Client: A valine on a helix stands out at this site on the target, an SRPBCC domain-containing protein from Candidatus Marsarchaeota. How does my nanobody meet it?

Target sequence: MCLVQFEEKIVCDKSTDELWGRVSSLDDFTKYWHGTKHLSYTVNGGAIEADIVFAFGGSGHANIEIDNASRTLTITYVQGPFKGTQKIWVEKGFIASSWNVEFNGVYRLLGGWNEKHFRQGTTNALRRLCGEVTEA

Starting nanobody: QLQLVESGGGLVQPGGSLRLSCEASGFTSSIDAIGWYRQAPGKQRELVAFISNIGITGYADSVKGRFTISRDNAKNTVYLQMNSLRPEDTAIYYCAAIVTRSRGQYEYWGKGTPVTVSS

Computed backbone of the complex, before any changes:
Amino acid sequence: MCLVQFEEKIVCDKSTDELWGRVSSLDDFTKYWHGTKHLSYTVNGGAIEADIVFAFGGSGHANIEIDNASRTLTITYVQGPFKGTQKIWVEKGFIASSWNVEFNGVYRLLGGWNEKHFRQGTTNALRRLCGEVTEA
Amino acid sequence: QLQLVESGGGLVQPGGSLRLSCEASGFTSSIDAIGWYRQAPGKQRELVAFISNIGITGYADSVKGRFTISRDNAKNTVYLQMNSLRPEDTAIYYCAAIVTRSRGQYEYWGKGTPVTVSS
């Protein structure tokens, strides 16, 4: 099983502006997303490229889009243990994220890593973004 | 130069055991993961097991419980312990190293070591 595809959405009563500020702050990304061990990025003429070290030990490269009009952050993983998209967005009363990625190479054998593990990590990150205390 | 050398293959009876070794040399940067693949005649190469640079392991369903991957950092070597071998395990076994370099992820392959399980 190498495809991970799901959406998580949680109720959050913080303002959309406050939540969007947290979501769109790349310098604070790893504070909320603990599956990312390190994220460094560069901005080139409006394009954002990132190098990512994952908590499970691999490294990757991604393109990042910040869309303030739709309050959506899109991470497109182009190299590394998996490829595809992660979206994180804010709606009135909700914060949400979706994943549509496929594991490649040796990482296809992360059999203990599946949609369930990505889903739990995502829920925890959304709760941290909303200001809730979660497990590490 | 970057090299992966497999060893430990051979002829073994069903139910027997073999330990394959994959020795890595010339890798000055960290290797993200090392995987074992196998290819039987007329079949596609299939991923068998891997170990990441922090010790996370994974196994194909066909070998779970019989094969164990491990690492000896002092010898810069990854092992595949293959127990309860079956004729369908007959293949050339390859190790591959996953390395991130210069905005790319690369696989470096050994030449393979043959394993034959036959009565």
């Amino acid at each position: 099983m190498c495809l991970v595809q799901f959406e998580e959405k949680i109720v959050c009563d913080k303002s959309t502006d406050e939540l969007w500020g947290r979501v769109s702050s790349l310098d604070d990304f790893t504070k909320y997303w603990h599956g990312t061990k390190h994220l460094s990025y560069t901005v080139n003429g409006g394009a954002i490229e990132a190098d990512i070290v994952f908590a499970f030990g691999g490294s990757g490269h991604a393109n990042i889009e910040i869309d303030n009009a739709s309050r959506t952050l899109t991470i497109t993983y182009v190299q590394g243990p998996f490829k595809g998209t992660q979206k994180i967005w804010v709606e009135k009363g909700f914060i949400a994220s979706s994943w549509n990625v496929e594991f490649n190479g040796v990482y296809r054998l992360l059999g203990g890593w599946n949609e369930k593990h990505f889903r739990q990590g995502t829920t925890n990150a959304l709760r941290r973004l909303c200001g809730e205390v979660t497990e590490a | 130069q970057l090299q992966l050398v497999e060893s430990g293959g051979g002829l073994v009876q069903p139910g027997g055991s073999l330990r394959l070794s994959c020795e890595a040399s010339g890798f000055t940067s960290s290797i993200d993961a090392i995987g074992w693949y196998r290819q039987a005649p007329g079949k596609q190469r299939e991923l068998v097991a891997f170990i990441s640079n922090i010790g996370i392991t994974g196994y194909a369903d066909s070998v779970k419980g019989r094969f164990t991957i491990s690492r000896d950092n002092a010898k810069n070597t990854v092992y595949l312990q293959m127990n309860s071998l079956r004729p369908e395990d007959t293949a050339i076994y390859y190790c591959a190293a996953i390395v991130t370099r210069s905005r790319g992820q690369y696989e470096y392959w050994g030449k393979g070591t043959p394993v034959t399980v036959s009565s």

Consultant: That is target V106, surrounded by binder Y37, L47, F50 and I98. Elsewhere, the CDR2 loop covers target F56, and R103 in CDR3 pairs with target E49. Numbering is sequential along each chain, without an antibody scheme. All structures and binding effects here are inferred by computation rather than observed.

Client: Call the best design so far the template. How does the binder substitution G35R compare with it?

Consultant: It probably underperforms by a wide margin. Binder G35 only grazes target V106. The variant has no reliable pose, but arginine plausibly crowds this nonpolar spot.

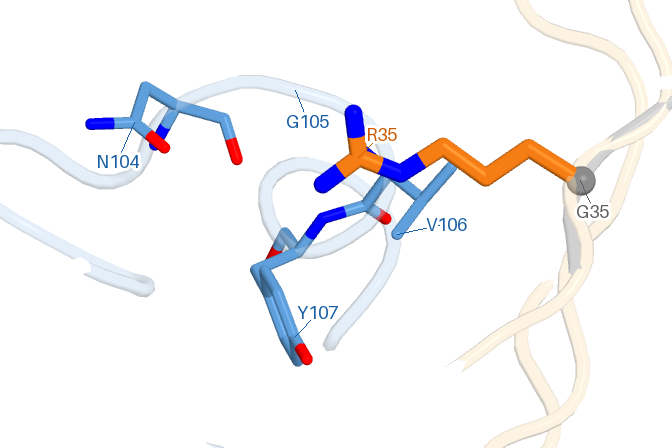
G35R on the earlier design's pose near target V106 and Y107, with the old side chain gray, the new orange and target residues blue. Each close-up shows one of several predicted models, with close polar atoms joined by dashes; the text follows the consensus of the predictions, so the two can differ.

Client: Which way does binding move with G35D, F50W and G58N?

Consultant: Sharply downward, by prediction, with no dependable pose. Binder F50 lies against target V106, L109 and L110, with both glycines nearby. Added bulk or charge could disrupt that fit.

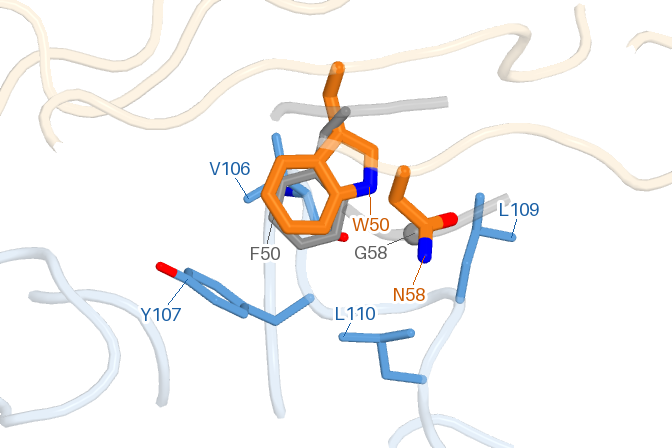
F50W and G58N beside target V106, L109 and L110.

Client: Does the I56F variant retain less affinity?

Consultant: No, it is predicted to hold more, and becomes the template. In CDR2, isoleucine touches target F56; phenylalanine keeps that contact and adds target W113. The larger ring apparently suits this aromatic patch.

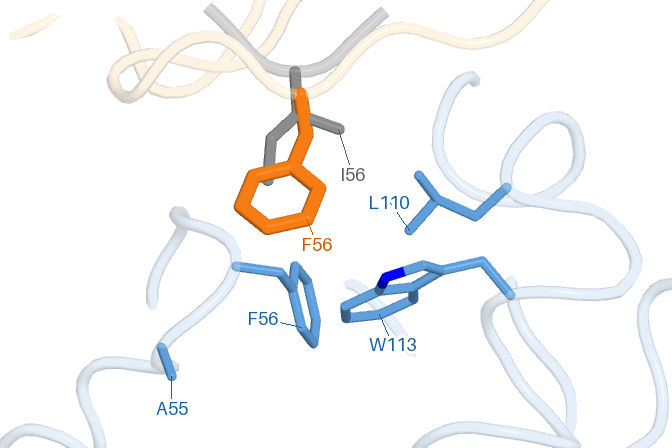
I56F beside target F56 and W113.

Client: Where does I54G stand?

Consultant: Level with the template in predicted binding, so it is not kept. Packing against target F56 and G57 fades to a light touch, suggesting this CDR2 side chain contributes little.

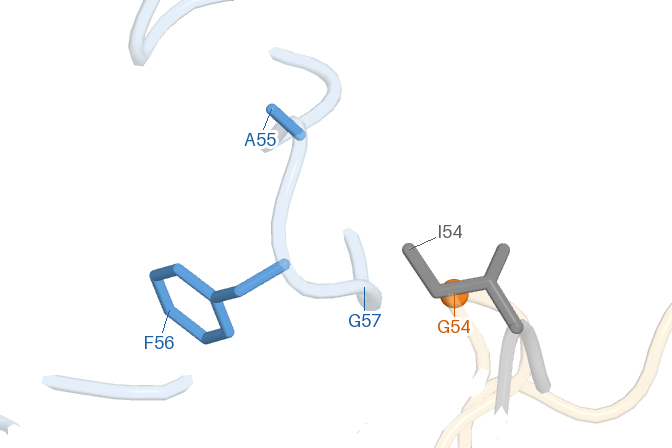
I54G beside target A55, F56 and G57.

Client: Your verdict on G58V, S102L and G104L: help, hindrance or neither?

Consultant: A predicted hindrance. In the template, binder G58 skims target L109, binder S102 has no stable partner, and binder G104 makes a backbone hydrogen bond to target Q79. Without a trustworthy new pose, the cause stays open.

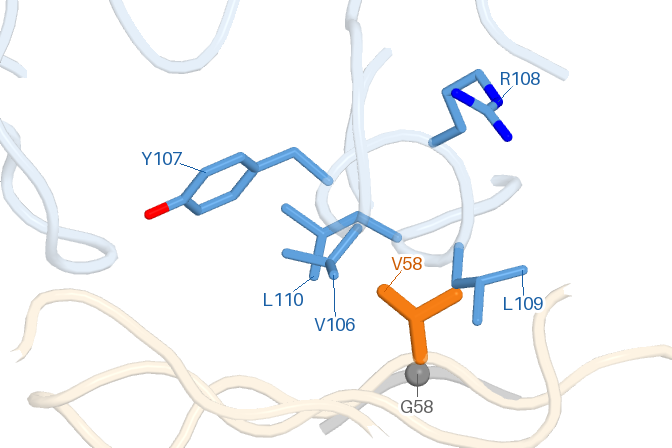
G58V on the earlier design's pose, near target L109 and L110.

Client: Does G104R help or hurt?

Consultant: It is expected to help, and is carried forward. This CDR3 position trades its backbone hydrogen bond to target Q79 for a glancing contact, so the contacts don't explain the gain.

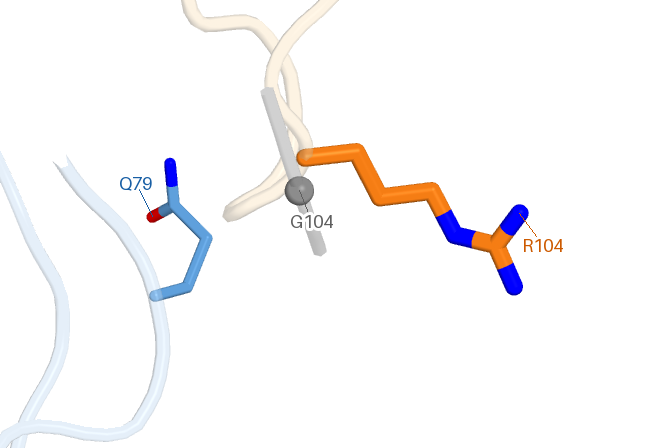
G104R beside target Q79.

Client: Evaluate Y59A, T100D and R103Y together.

Consultant: They probably underperform badly, and yield no reliable pose. Binder Y59 and T100 make only light contacts, but R103 forms salt bridges with target E49 and D51 and a hydrogen bond with target H61. Removing a positive charge while adding a negative one near those acids may be costly.

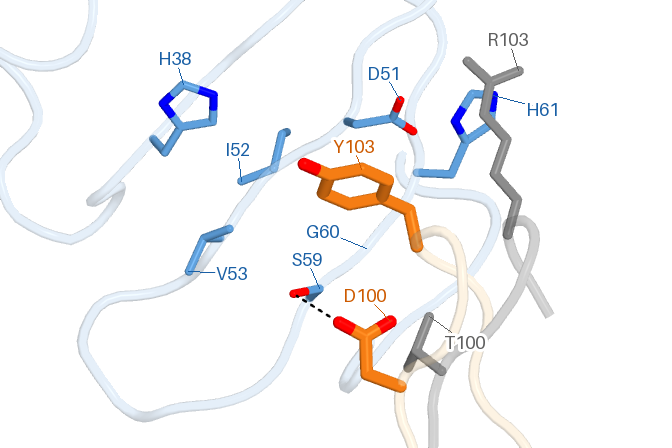
R103Y and T100D near target D51, S59 and H61.

Client: Which direction does binding take with I98L, R103S and R104Y?

Consultant: Steeply downward, as modelled. Both CDR3 arginines go, including the partner of target E49 and D51, and a side chain against target V106 changes shape. The pose is uncertain, and no single substitution can be blamed.

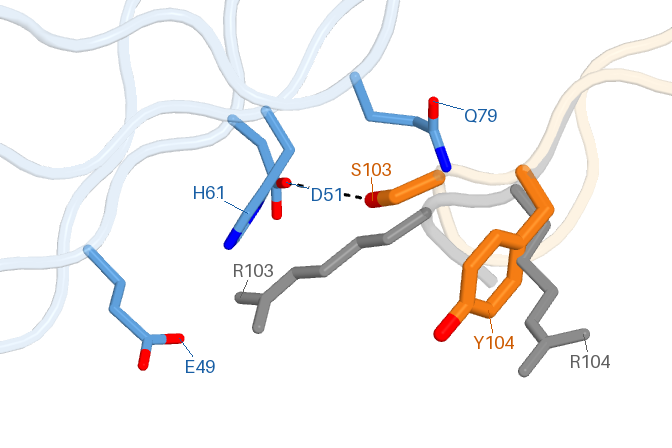
R103S and R104Y near target E49, D51 and Q79.

Client: Does S52H leave less affinity?

Consultant: Yes, far less is predicted. In CDR2, S52 hydrogen-bonds to the backbone of target F56. Histidine may be too large to fit there, though no firm pose confirms that.

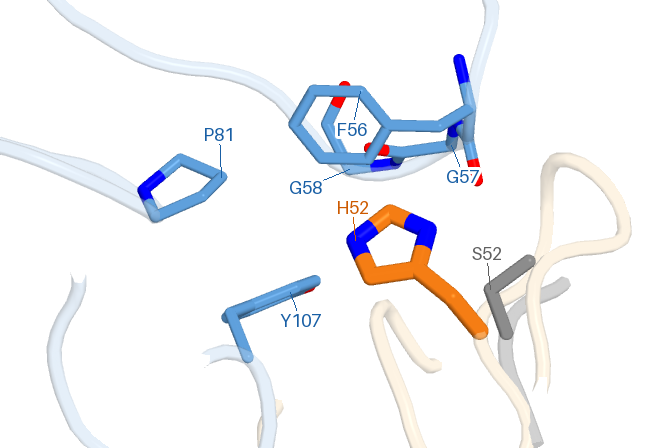
S52H on the earlier design's pose, near target F56 and G57.

Client: Where does the variant with G58M and I98V stand?

Consultant: Ahead in the predictions, making it the template. Where glycine skimmed target L109, methionine rests against target L109, L110 and W113. Binder V98 still meets target V106, and binder N53 gains a hydrogen bond to the backbone of target G58. Extra nonpolar burial may contribute, but neither substitution is isolated.

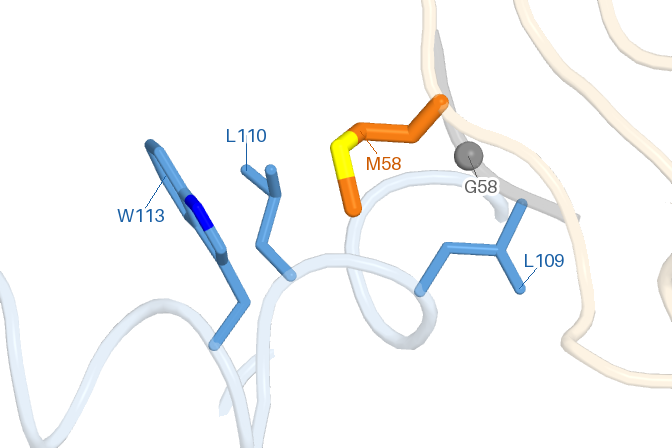
G58M beside target L109, L110 and W113.

Client: Are I34T, I54A and M58G a help, a hindrance or neither?

Consultant: A computed help, and all are kept. Binder position 34 has no steady contact before or after. Binder A54 keeps target F56 but loses target G57, the methionine's packing disappears, and binder F56 loses target L110. Binder A33 gains target Y107. The loops may settle better, but these mostly lost contacts don't explain the gain.

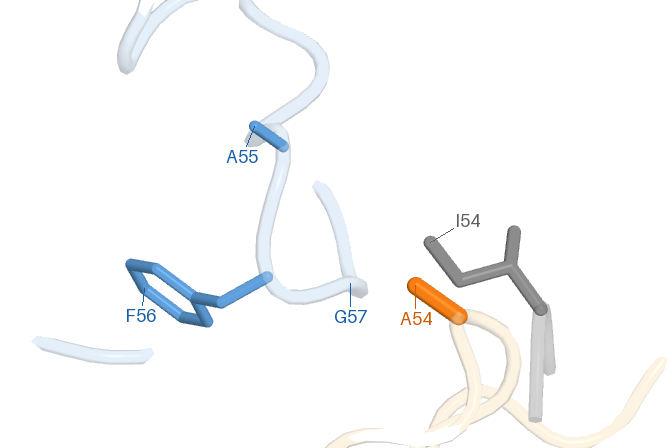
I54A beside target A55, F56 and G57.

Client: Do D32N, G35E and Y59F help or hurt?

Consultant: They are predicted to hurt greatly, leaving no credible pose. In the template, binder D32 lies against target G58, and binder Y59 brushes target L109. I suspect the glutamate, which puts charge beside target V106 as G35R does.

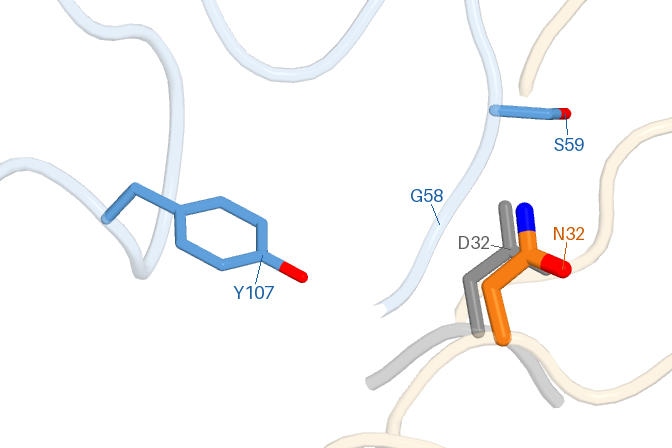
D32N near target G58, S59 and Y107.

Client: How does Y59F alone compare?

Consultant: It probably matches the template, which stays. Either ring just brushes target L109, so the hydroxyl seems dispensable. That points to D32N or G35E in the previous variant.

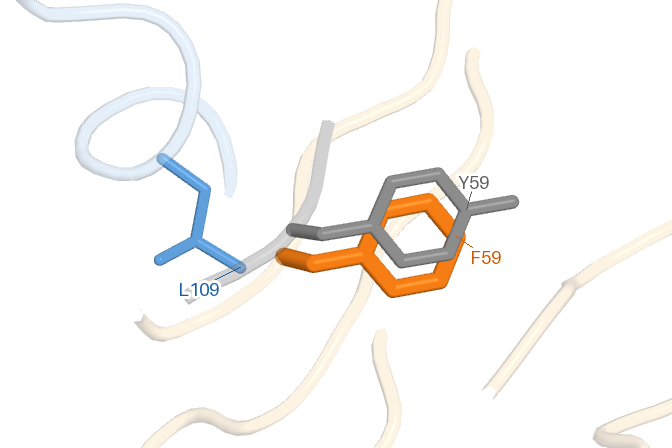
Y59F beside target L109.

Client: Which way does binding go with G35S, F56W and G58S?

Consultant: Downward, by prediction. Binder S35 sits closer against target V106, and binder S58 hydrogen-bonds to the backbone of target L109 and G111. Binder W56 keeps target F56 and bonds to the backbone of target A55, but loses target W113. The new bonds may not repay that loss or the cost of burying polar groups.

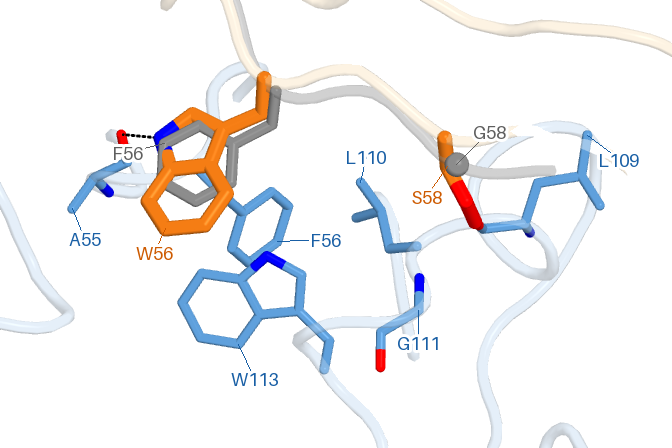
F56W and G58S near target F56, L109 and W113.

Client: Does R103L retain less affinity?

Consultant: Yes, it is expected to retain less. Leucine still touches target H61 but gives up the hydrogen bond to it and the salt bridges to target E49 and D51. A purely nonpolar side chain seems ill suited to this acidic patch.

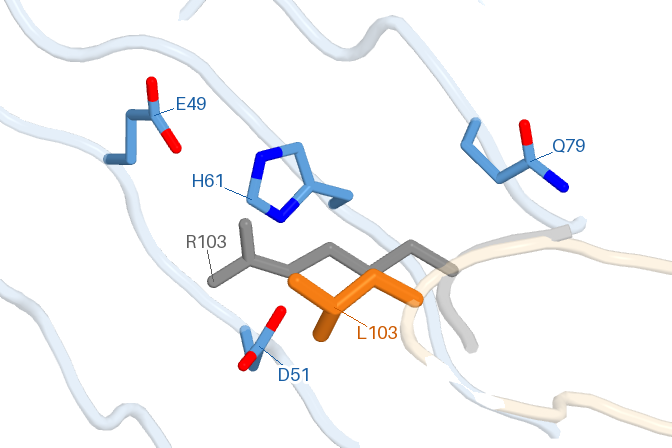
R103L beside target E49, D51 and H61.

Client: Where does G35D alone stand?

Consultant: Far behind the template, as computed. Aspartate presses on target V106, which glycine only grazed, while binder Y37 and V98 lose that valine and binder A33 loses target Y107. The charged CDR1 side chain seems to push the helix out of its seat.

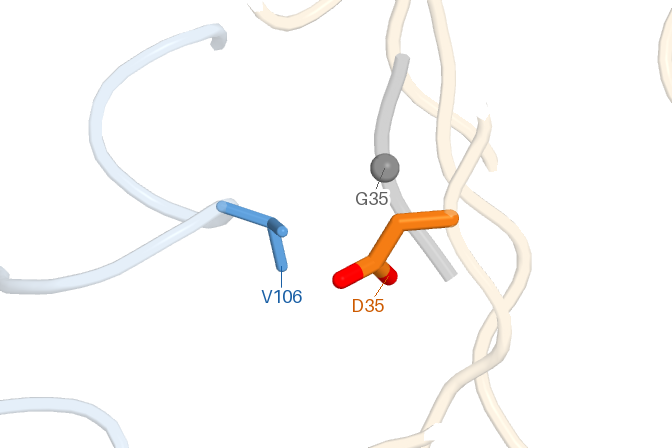
G35D beside target V106.

Client: Is Q105N a help or a hindrance?

Consultant: Neither, really, in predicted binding, so glutamine stays. In CDR3, packing against target G80 gives way to hydrogen bonds with its backbone and with target Q79. These may merely replace bonds to water.

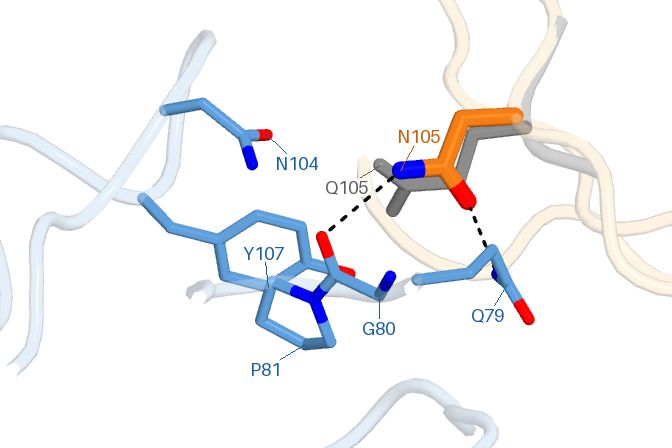
Q105N beside target Q79 and G80.

Client: Do F50M, Y59I and R103T help or hurt?

Consultant: Neither, by prediction, and the template stands. Methionine covers target V106, Y107, L109 and L110 as phenylalanine does, and binder I59 still skims target L109. Threonine touches target H61 without the salt bridges. Given R103L, either threonine is better tolerated or the other substitutions compensate.

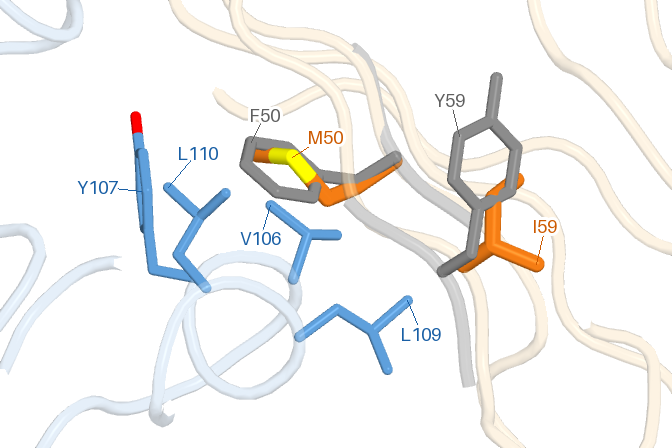
F50M and Y59I near target V106, Y107, L109 and L110.

Client: Which design ranks best overall?

Consultant: The one carrying I34T, I54A, I56F, I98V and G104R. Its predicted binding is far better than the start's, with moderate confidence in the modelled interface.

Its sequence: QLQLVESGGGLVQPGGSLRLSCEASGFTSSIDATGWYRQAPGKQRELVAFISNAGFTGYADSVKGRFTISRDNAKNTVYLQMNSLRPEDTAIYYCAAVVTRSRRQYEYWGKGTPVTVSS

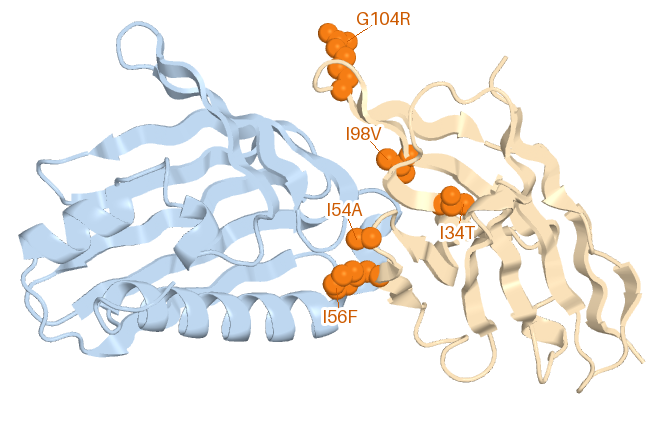
The whole final complex, target pale blue and binder pale orange, with side chains that differ from the start as orange spheres.

Client: What does this target want from a binder?

Consultant: The predictions favor a nonpolar cradle for target V106 and its helix, built from binder A33, Y37, L47, F50 and V98, with binder G35 leaving room. Methionine may also serve at binder position 50. In CDR2 they favor phenylalanine at 56, reaching target F56 and W113, and a small hydrogen-bonding serine at 52, while position 54 needs little bulk. In CDR3, arginine at 103 suits target E49 and D51, though it may be replaceable alongside other substitutions, and arginine at 104 is favored for unclear reasons. They argue against charge or bulk at binder position 35, histidine at 52 and leucine at 103, and against assuming that added contacts make a better design.